Biochemist: How does a nanobody grip a site that mixes aromatic rings, acidic side chains and exposed backbone, each needing a different kind of partner? Our target is a DUF3024 domain-containing protein from Morganellaceae.

The target sequence is MMESATIKYLVERYINVWMPSGDARDVFSLTYSIRNKTIIITQSGSCCGDKLSMPIIKIKCDCTESNWQLFWFNVDHWVIYDKTRTYSLEEALTVIDEDDSSYFFG

The starting nanobody is QWQLVESGGGLVQAGGSLRLSCTASGFKGKIILMGWYRQTAGNEREWVAFILGRGMLVYADSVKGRFTISRDNAKNTVYLQMNSLKPEDTAVYYCAALDKGENTLSWGQGTPVTVSS

Predicted starting complex, target first:
Amino acid sequence: MMESATIKYLVERYINVWMPSGDARDVFSLTYSIRNKTIIITQSGSCCGDKLSMPIIKIKCDCTESNWQLFWFNVDHWVIYDKTRTYSLEEALTVIDEDDSSYFFG
Amino acid sequence: QWQLVESGGGLVQAGGSLRLSCTASGFKGKIILMGWYRQTAGNEREWVAFILGRGMLVYADSVKGRFTISRDNAKNTVYLQMNSLKPEDTAVYYCAALDKGENTLSWGQGTPVTVSS
């Protein structure tokens, strides 16, 4: 079973690569939460005092097999990315980083 | 050659409408943010509206309810529908975009909008 600190480290490492720097952070930022082996990554826009946020990525551990399922957010509900596949956490983060189908980052 | 091309600006009477468009061409990465800034004479650029990631929409308070931003992902094009225009909306409107992992926004050349009273 992967420890919580290791999960946090991996998620934070990838988010740091995904998040812009400089002026662009005013209009695009990422946060995450980890609860019950479920990781939710939330995109927010903050400019001139207005702040809106939307979940974009869910990564959920199947604790029985120590494998992760990957979901993207479609307007108002989560959609499984590939129901025939589970991932290691690093594989899931790599799939998100590539975003070949443009489901995660658009 | 990576560029943003704006169109749709012009002269309009107060209360009128305009639709701006901006197309990204020649880029190689994933555009994670597209939107609009504007600049009046003698002032810094101010943001107007952006689409973040898959479709989170952010509007400046001064344009909420009057302006609508939208995107055509297949064409890498963002639109700004500007309704109920006011003289204070007079500005040069700049398209802006951010590729994933980049440090700064890319800018178009600007399209002027004049709203007469």
């Amino acid at each position: 079973m992967m420890e919580s600190a290791t999960i946090k480290y991996l998620v934070e490492r990838y988010i740091n690569v995904w998040m812009p720097s400089g002026d662009a952070r005013d209009v695009f930022s990422l946060t995450y939460s980890i609860r019950n082996k479920t990781i939710i990554i939330t995109q927010s826009g903050s400019c001139c005092g207005d702040k809106l946020s939307m979940p974009i990525i869910k990564i959920k551990c199947d604790c029985t097999e120590s494998n992760w399922q990957l979901f993207w957010f479609n307007v108002d509900h989560w959609v499984i990315y590939d129901k025939t596949r589970t991932y290691s956490l690093e594989e899931a983060l790599t799939v998100i980083d590539e975003d070949d189908s443009s489901y995660f980052f658009g | 050659q990576w560029q943003l091309v704006e169109s749709g600006g012009g002269l309009v009477q107060a209360g009128g409408s305009l639709r701006l468009s901006c197309t990204a061409s020649g880029f190689k990465g994933k555009i994670i943010l597209m939107g609009w800034y504007r600049q009046t004479a003698g002032n810094e650029r101010e943001w107007v509206a952006f689409i973040l990631g898959r479709g989170m929409l952010v509007y400046a308070d001064s344009v909420k309810g009057r302006f609508t931003i939208s995107r055509d992902n297949a064409k890498n094009t963002v639109y700004l529908q500007m309704n109920s225009l006011k003289p204070e909306d007079t500005a040069v409107y700049y398209c802006a975009a951010l590729d994933k992992g980049e440090n700064t926004l890319s800018w178009g050349q600007g399209t002027p909008v004049t709203v007469s009273s």

Structural biologist: All structures and outcomes here are computed predictions, and none has been confirmed by experiment. Each trial makes substitutions in the current lead, the best binder so far. Numbering runs sequentially along each chain, without an antibody scheme.

Biochemist: What does N103K, in the binder's CDR3 loop, do?

Structural biologist: The starting design has no reliable placement, so the asparagine's contacts are unknown. The substitution is predicted to be advantageous and gives the current lead. The lysine hydrogen-bonds to the backbone of target N16, V17 and M19 and lies against P20, while its own backbone bonds to target S21. Its long reach probably helps anchor the loop.

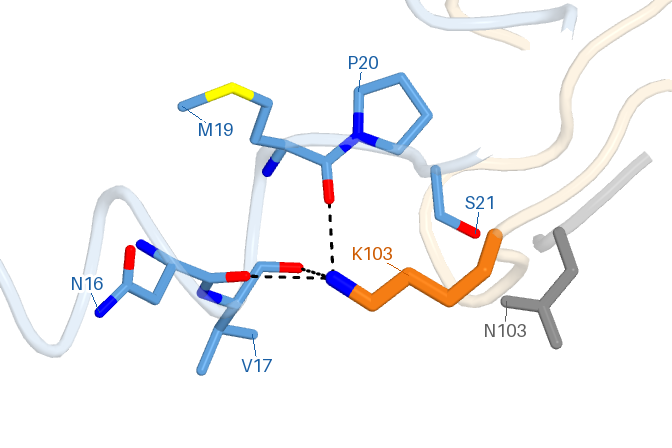
N103K beside target N16, V17, M19, P20 and S21, with the old side chain gray, the new one orange and target residues blue. Dashes in these pictures mark polar contacts in a single prediction; the description keeps to bonds found in a majority of the models.

Biochemist: And I32V, in CDR1?

Structural biologist: The isoleucine rests on target F28 and F105. Valine is predicted to be tolerated, with no real gain, so the current lead stays. It keeps only the F105 contact, suggesting that touching F28 from here is dispensable at this stage.

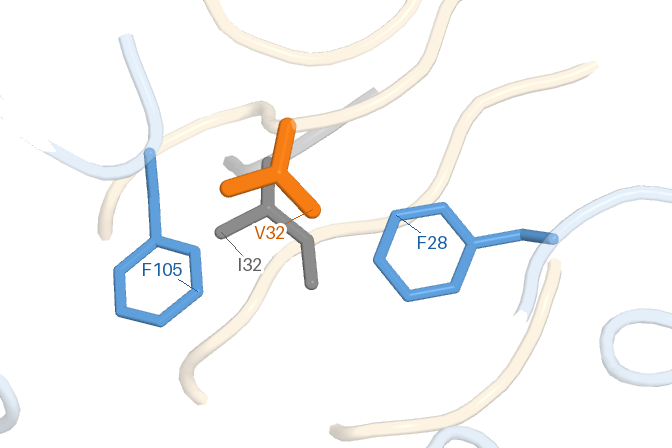
I32V with target F28 and F105.

Biochemist: What about G53L, in CDR2?

Structural biologist: The glycine only grazes target Q43, F105 and G106. The modelled interaction gets much stronger, and the leucine is kept. It nestles against target W18, F28, Q43 and F105, and its backbone hydrogen-bonds to Q43. Binder K30 and R54 also gain bonds to the target's terminal backbone. Leucine probably fills an aromatic hollow that glycine leaves empty.

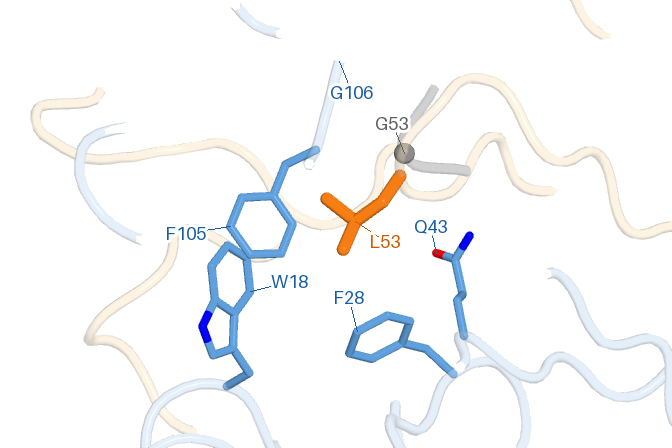
G53L among target W18, F28, Q43, F105 and G106.

Biochemist: How does R54K/D99S fare?

Structural biologist: In CDR2, R54 lies on target M54, F104 and F105 and bonds to the backbone of F73, Y103 and F105. Binder D99, in CDR3, has no lasting contact. The pair scores above the current lead and is carried forward. Lysine keeps those bonds and trades target M54 for I56, while serine has no steady partner either. A better fit or the removal of a negative charge could be responsible; the two cannot be separated.

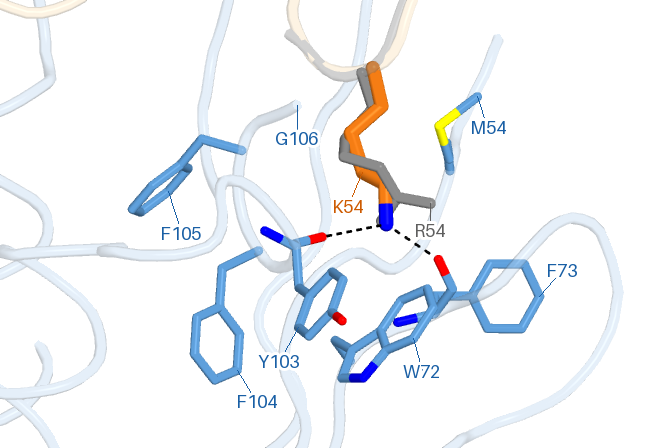
R54K with target M54, F73, Y103, F104 and F105.

Biochemist: And L57E/K100R?

Structural biologist: In CDR2, L57 brushes target L52. In CDR3, K100 leans on target W18 and forms a salt bridge with target D97. Together the substitutions are predicted to stabilize the complex, and both join the current lead. Glutamate remains peripheral, while arginine keeps both interactions and adds target V17. Its broader charged group may cover this patch better, though neither substitution is tested alone.

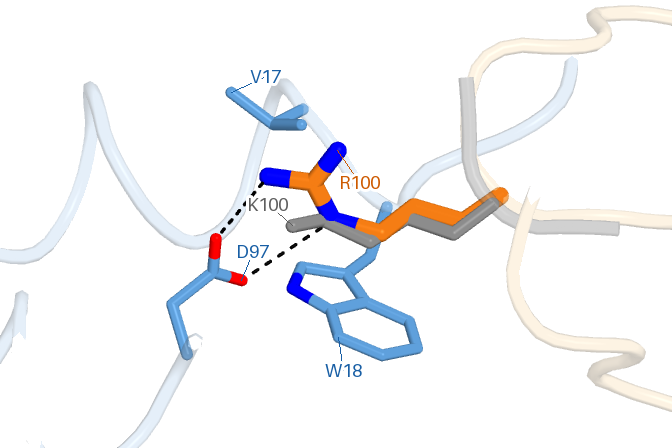
K100R with target V17, W18 and D97.

Biochemist: What happens with T104E, in CDR3?

Structural biologist: The threonine hardly reaches target S21. The variant scores level with the current lead and is not adopted. Glutamate makes the same glancing contact, so its charge apparently finds no useful partner.

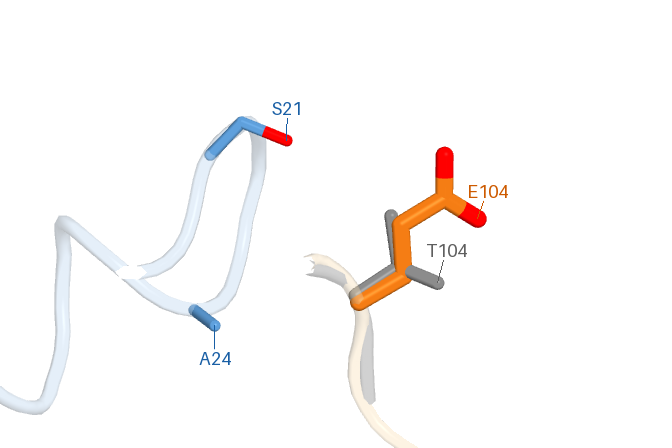
T104E near target S21 and A24.

Biochemist: What does L52Y do in CDR2?

Structural biologist: The leucine sits against target F28 and Q43. Tyrosine is predicted to be severely damaging. It bonds to the backbone of target V27 and touches Q43 and G106, but gives up F28. Binder K30 also loses its hold on target W18, F105 and G106. The larger ring probably fits poorly and disturbs its neighbours, at a cost that new hydrogen bonds cannot repay.

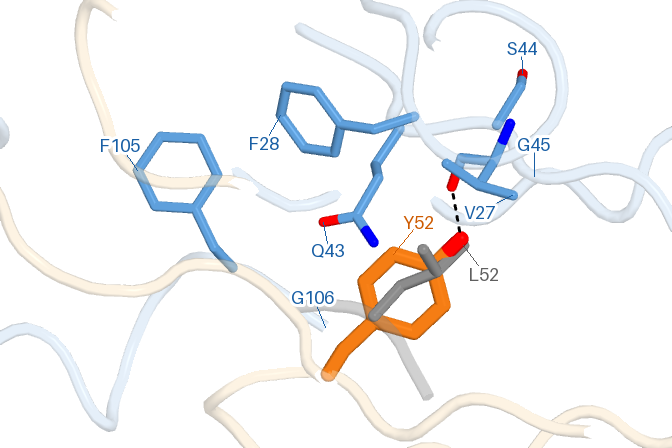
L52Y with target V27, F28, Q43 and G106.

Biochemist: And F50V, in the same loop?

Structural biologist: The phenylalanine contacts target V27. The modelled interaction is essentially unchanged, and the current lead stands. Valine still reaches V27, so this contact does not seem to need a ring.

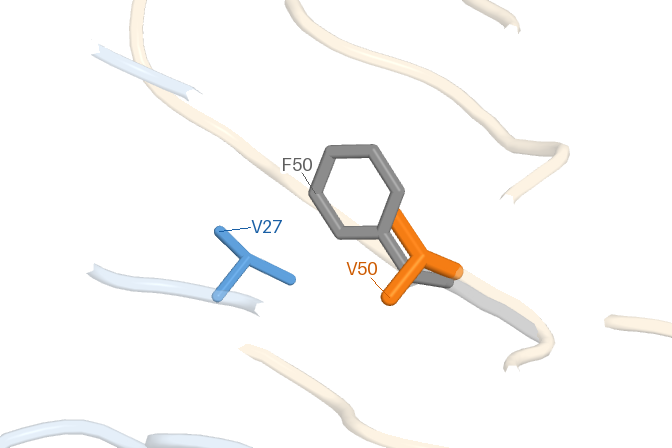
F50V beside target V27.

Biochemist: What about F50M/L52Q?

Structural biologist: Binder F50 covers target V27, and binder L52 covers target F28 and Q43. The variant is inferior by the score. Methionine only skims V27, and glutamine makes faint contacts around F28 and Q43. Looser nonpolar packing is the likely cause, though the blame cannot be divided between them.

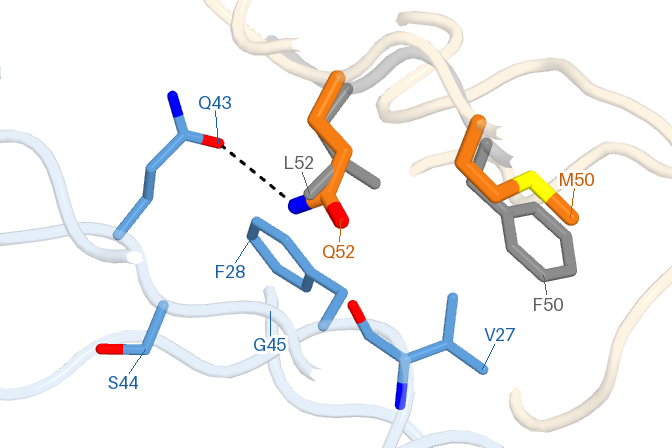
F50M/L52Q with target V27, F28, Q43, S44 and G45.

Biochemist: And L52E on its own?

Structural biologist: It replaces the same leucine against target F28 and Q43, and the modelled interaction gets much weaker. Glutamate hydrogen-bonds to Q43, but the F28 contact disappears, the binder shifts, and its K30 again loses its grip. A carboxylate is costly to strip of water and probably makes a poor neighbour for that ring.

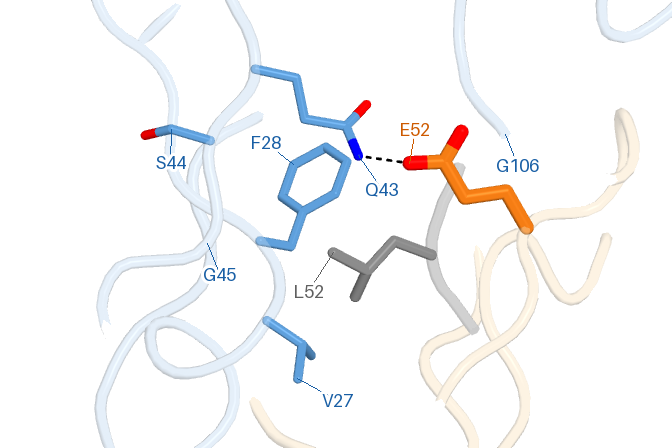
L52E with target V27, F28, Q43 and G106.

Biochemist: How does L52H/K54L come out?

Structural biologist: Binder L52 meets target F28 and Q43. Binder K54 lies along target M54, I56, F104 and F105, bonding to the backbone of F73, Y103 and F105. The pair is predicted to destabilize the complex greatly. No dependable placement remains, so new contacts cannot be read. Leucine lacks lysine's hydrogen-bonding tip, and histidine is more polar than leucine; either could matter.

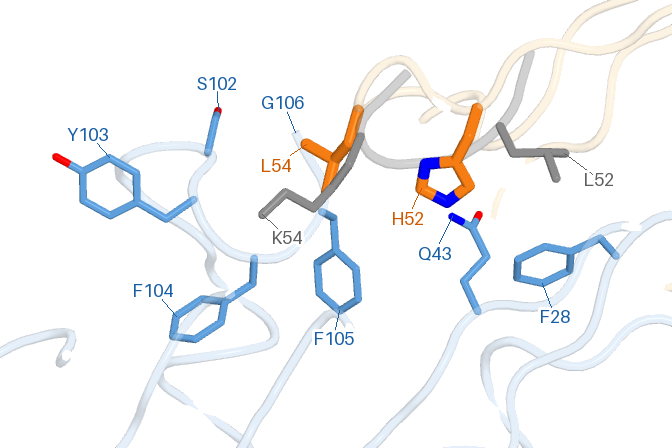
L52H/K54L laid onto the earlier design's pose, with target F28, Q43, Y103, F104 and F105.

Biochemist: What about K54F/K103H?

Structural biologist: Both lysine side chains bond to target backbone, K54 at F73 and Y103, and K103 at N16 and M19. The variant scores far below the current lead, and its position on the target is again uncertain. Phenylalanine cannot donate those bonds and histidine has less reach, so two anchors may be lost at once, though their separate costs are unknown.

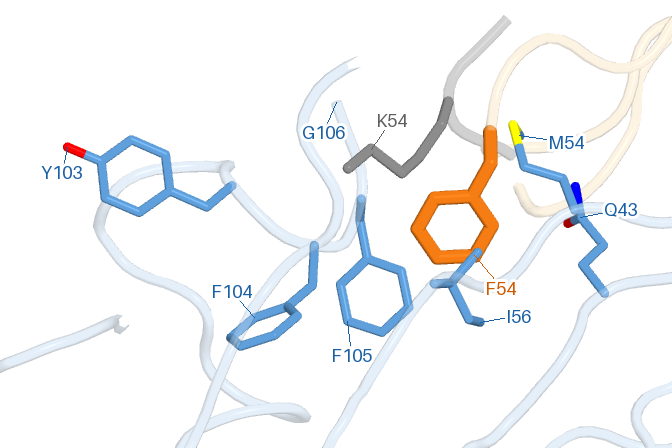
K54F with target M54, I56, Y103, F104 and F105.

Biochemist: And K30R/L53I?

Structural biologist: In CDR1, K30 lies on target W18 and F105 and bonds to the backbone of G106. Binder L53 sits among target W18, F28, Q43 and F105. This pair is predicted to be damaging. Arginine gains target D99 but leaves W18. Isoleucine keeps leucine's partners and adds target I56, which binder K54 loses. These exchanges do not clearly explain the decline.

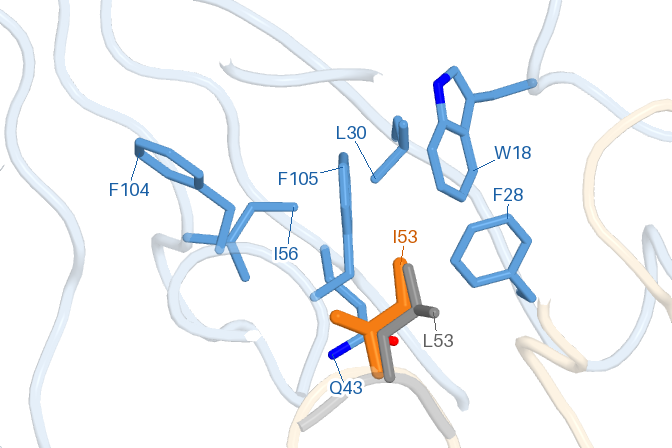
L53I, from the paired substitution, with target W18, F28, Q43, I56 and F105.

Biochemist: What does L53I do alone?

Structural biologist: The leucine's partners are again target W18, F28, Q43 and F105. The variant scores below the current lead, so this substitution is enough to cause a decline. Here isoleucine misses W18, as does binder K30, and binder K54 again loses target I56. Since both isoleucine variants suffer, branching next to the backbone may suit this hollow less well than leucine's shape.

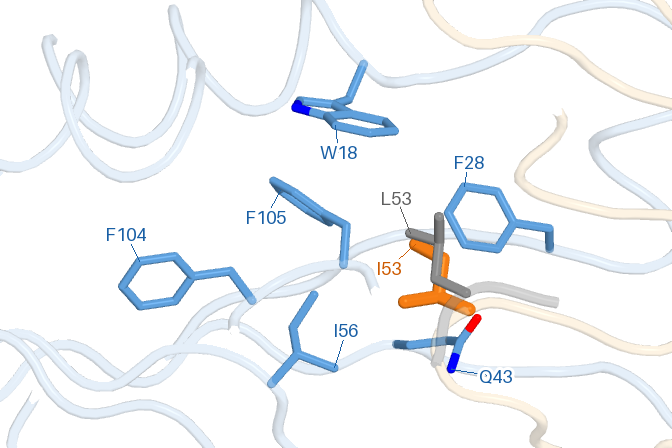
L53I alone with target W18, F28, Q43, I56 and F105.

Biochemist: How about E102I, in CDR3?

Structural biologist: The glutamate just brushes target P20. Isoleucine is predicted to be tolerated but is not carried forward. It makes no persistent contact, so its nonpolar surface presumably has nothing to bury itself against.

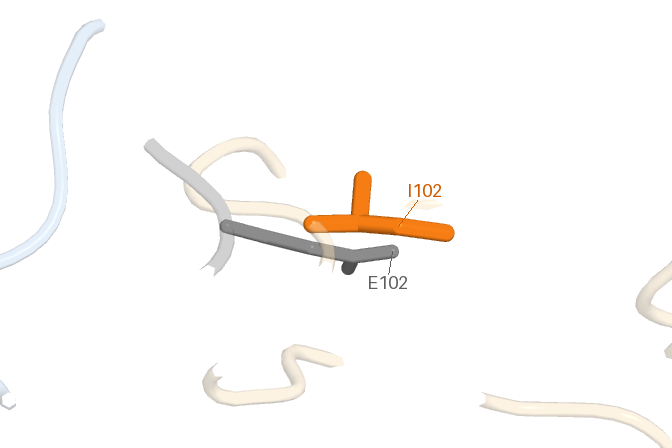
E102I, with no target residue close enough to be drawn.

Biochemist: And M56Y, in CDR2?

Structural biologist: The methionine spans target Q43, S44, L52 and M54. With tyrosine, the modelled interaction gets weaker. The ring retains only target L52 and M54, and binder V58 loses target G45. A flexible chain probably follows these strands better than a rigid ring.

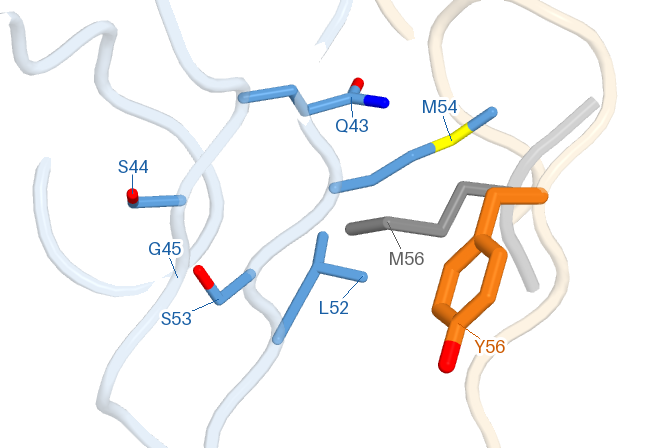
M56Y with target Q43, S44, G45, L52 and M54.

Biochemist: What happens with L105W, in CDR3?

Structural biologist: The leucine rests on target A24. Tryptophan is predicted to destabilize the complex. It keeps A24 and adds target P20, but binder K30 loses target W18 and F105, and binder I32 loses target F28. The extra bulk may ease CDR1 away from the aromatic patch.

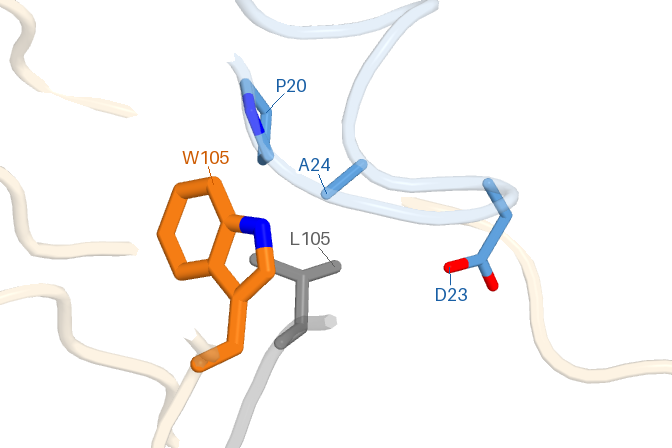
L105W with target P20, D23 and A24.

Biochemist: And F50Y?

Structural biologist: The phenylalanine's partner is target V27. Tyrosine scores about the same, leaving the current lead in place. It keeps that contact and bonds to the backbone of target V27 and S46. Those bonds may merely offset the hydroxyl's lost water and some packing lost by binder K54 and V58.

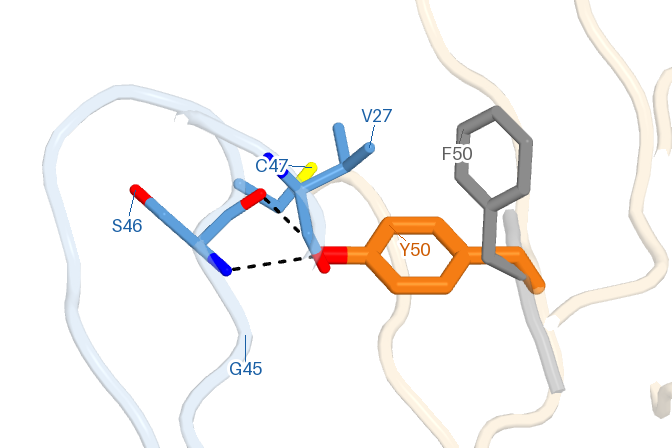
F50Y with target V27, G45, S46 and C47.

Biochemist: What does K30P/I32L do in CDR1?

Structural biologist: Binder K30 engages target W18, F105 and the G106 backbone, while binder I32 now touches target W18 and F28. The pair is inferior by the score. Proline has no steady contact, leucine keeps only W18, and binder R100 loses target V17 and W18. Thinner coverage of the aromatic patch is a plausible cause, but neither substitution is isolated.

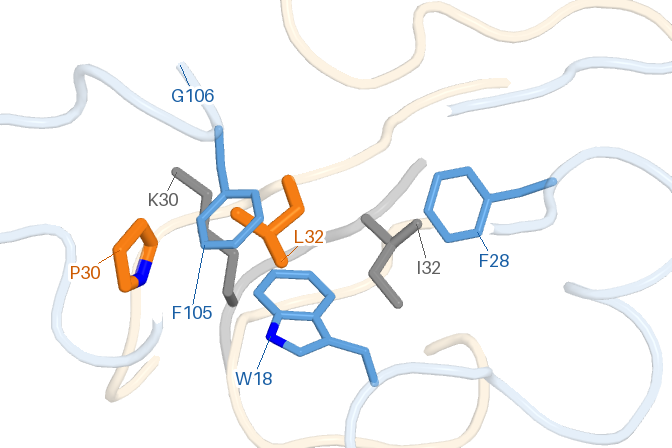
K30P/I32L with target W18, F28, F105 and G106.

Biochemist: Which design comes out best overall?

Structural biologist: The one carrying G53L/R54K/L57E/D99S/K100R/N103K. It scores far above the start, and its interface is predicted with confidence.

Its sequence is QWQLVESGGGLVQAGGSLRLSCTASGFKGKIILMGWYRQTAGNEREWVAFILLKGMEVYADSVKGRFTISRDNAKNTVYLQMNSLKPEDTAVYYCAALSRGEKTLSWGQGTPVTVSS

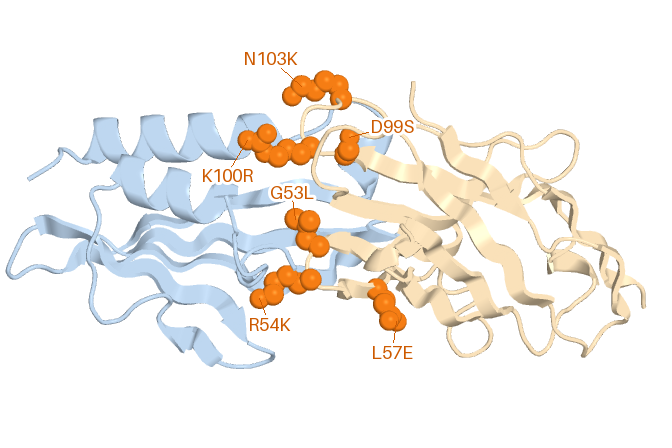
The whole final complex, with the target pale blue, the binder pale orange and side chains that differ from the start as orange spheres.

Biochemist: So what does this target want from a binder?

Structural biologist: The predictions favor a nonpolar core in CDR2: leucine at binder position 53 among target W18, F28 and F105, leucine at 52 against target F28 and Q43, and flexible methionine at 56 across the strands. Around it they favor long, basic side chains, with binder K30, K54 and K103 reaching target backbone and R100 pairing with target D97. Of these four, only K103 is tested alone.

Binder position 50 accepts valine, phenylalanine or tyrosine, 32 accepts valine in an early lead, and peripheral 102 and 104 are indifferent to the substitutions tried. The predictions argue against polar or bulky residues at 52, glycine or isoleucine at 53, large rings at 56 and 105, and combinations that remove the anchoring lysines. An added contact or hydrogen bond is not expected to help if it loosens the packing on the target's aromatic patch.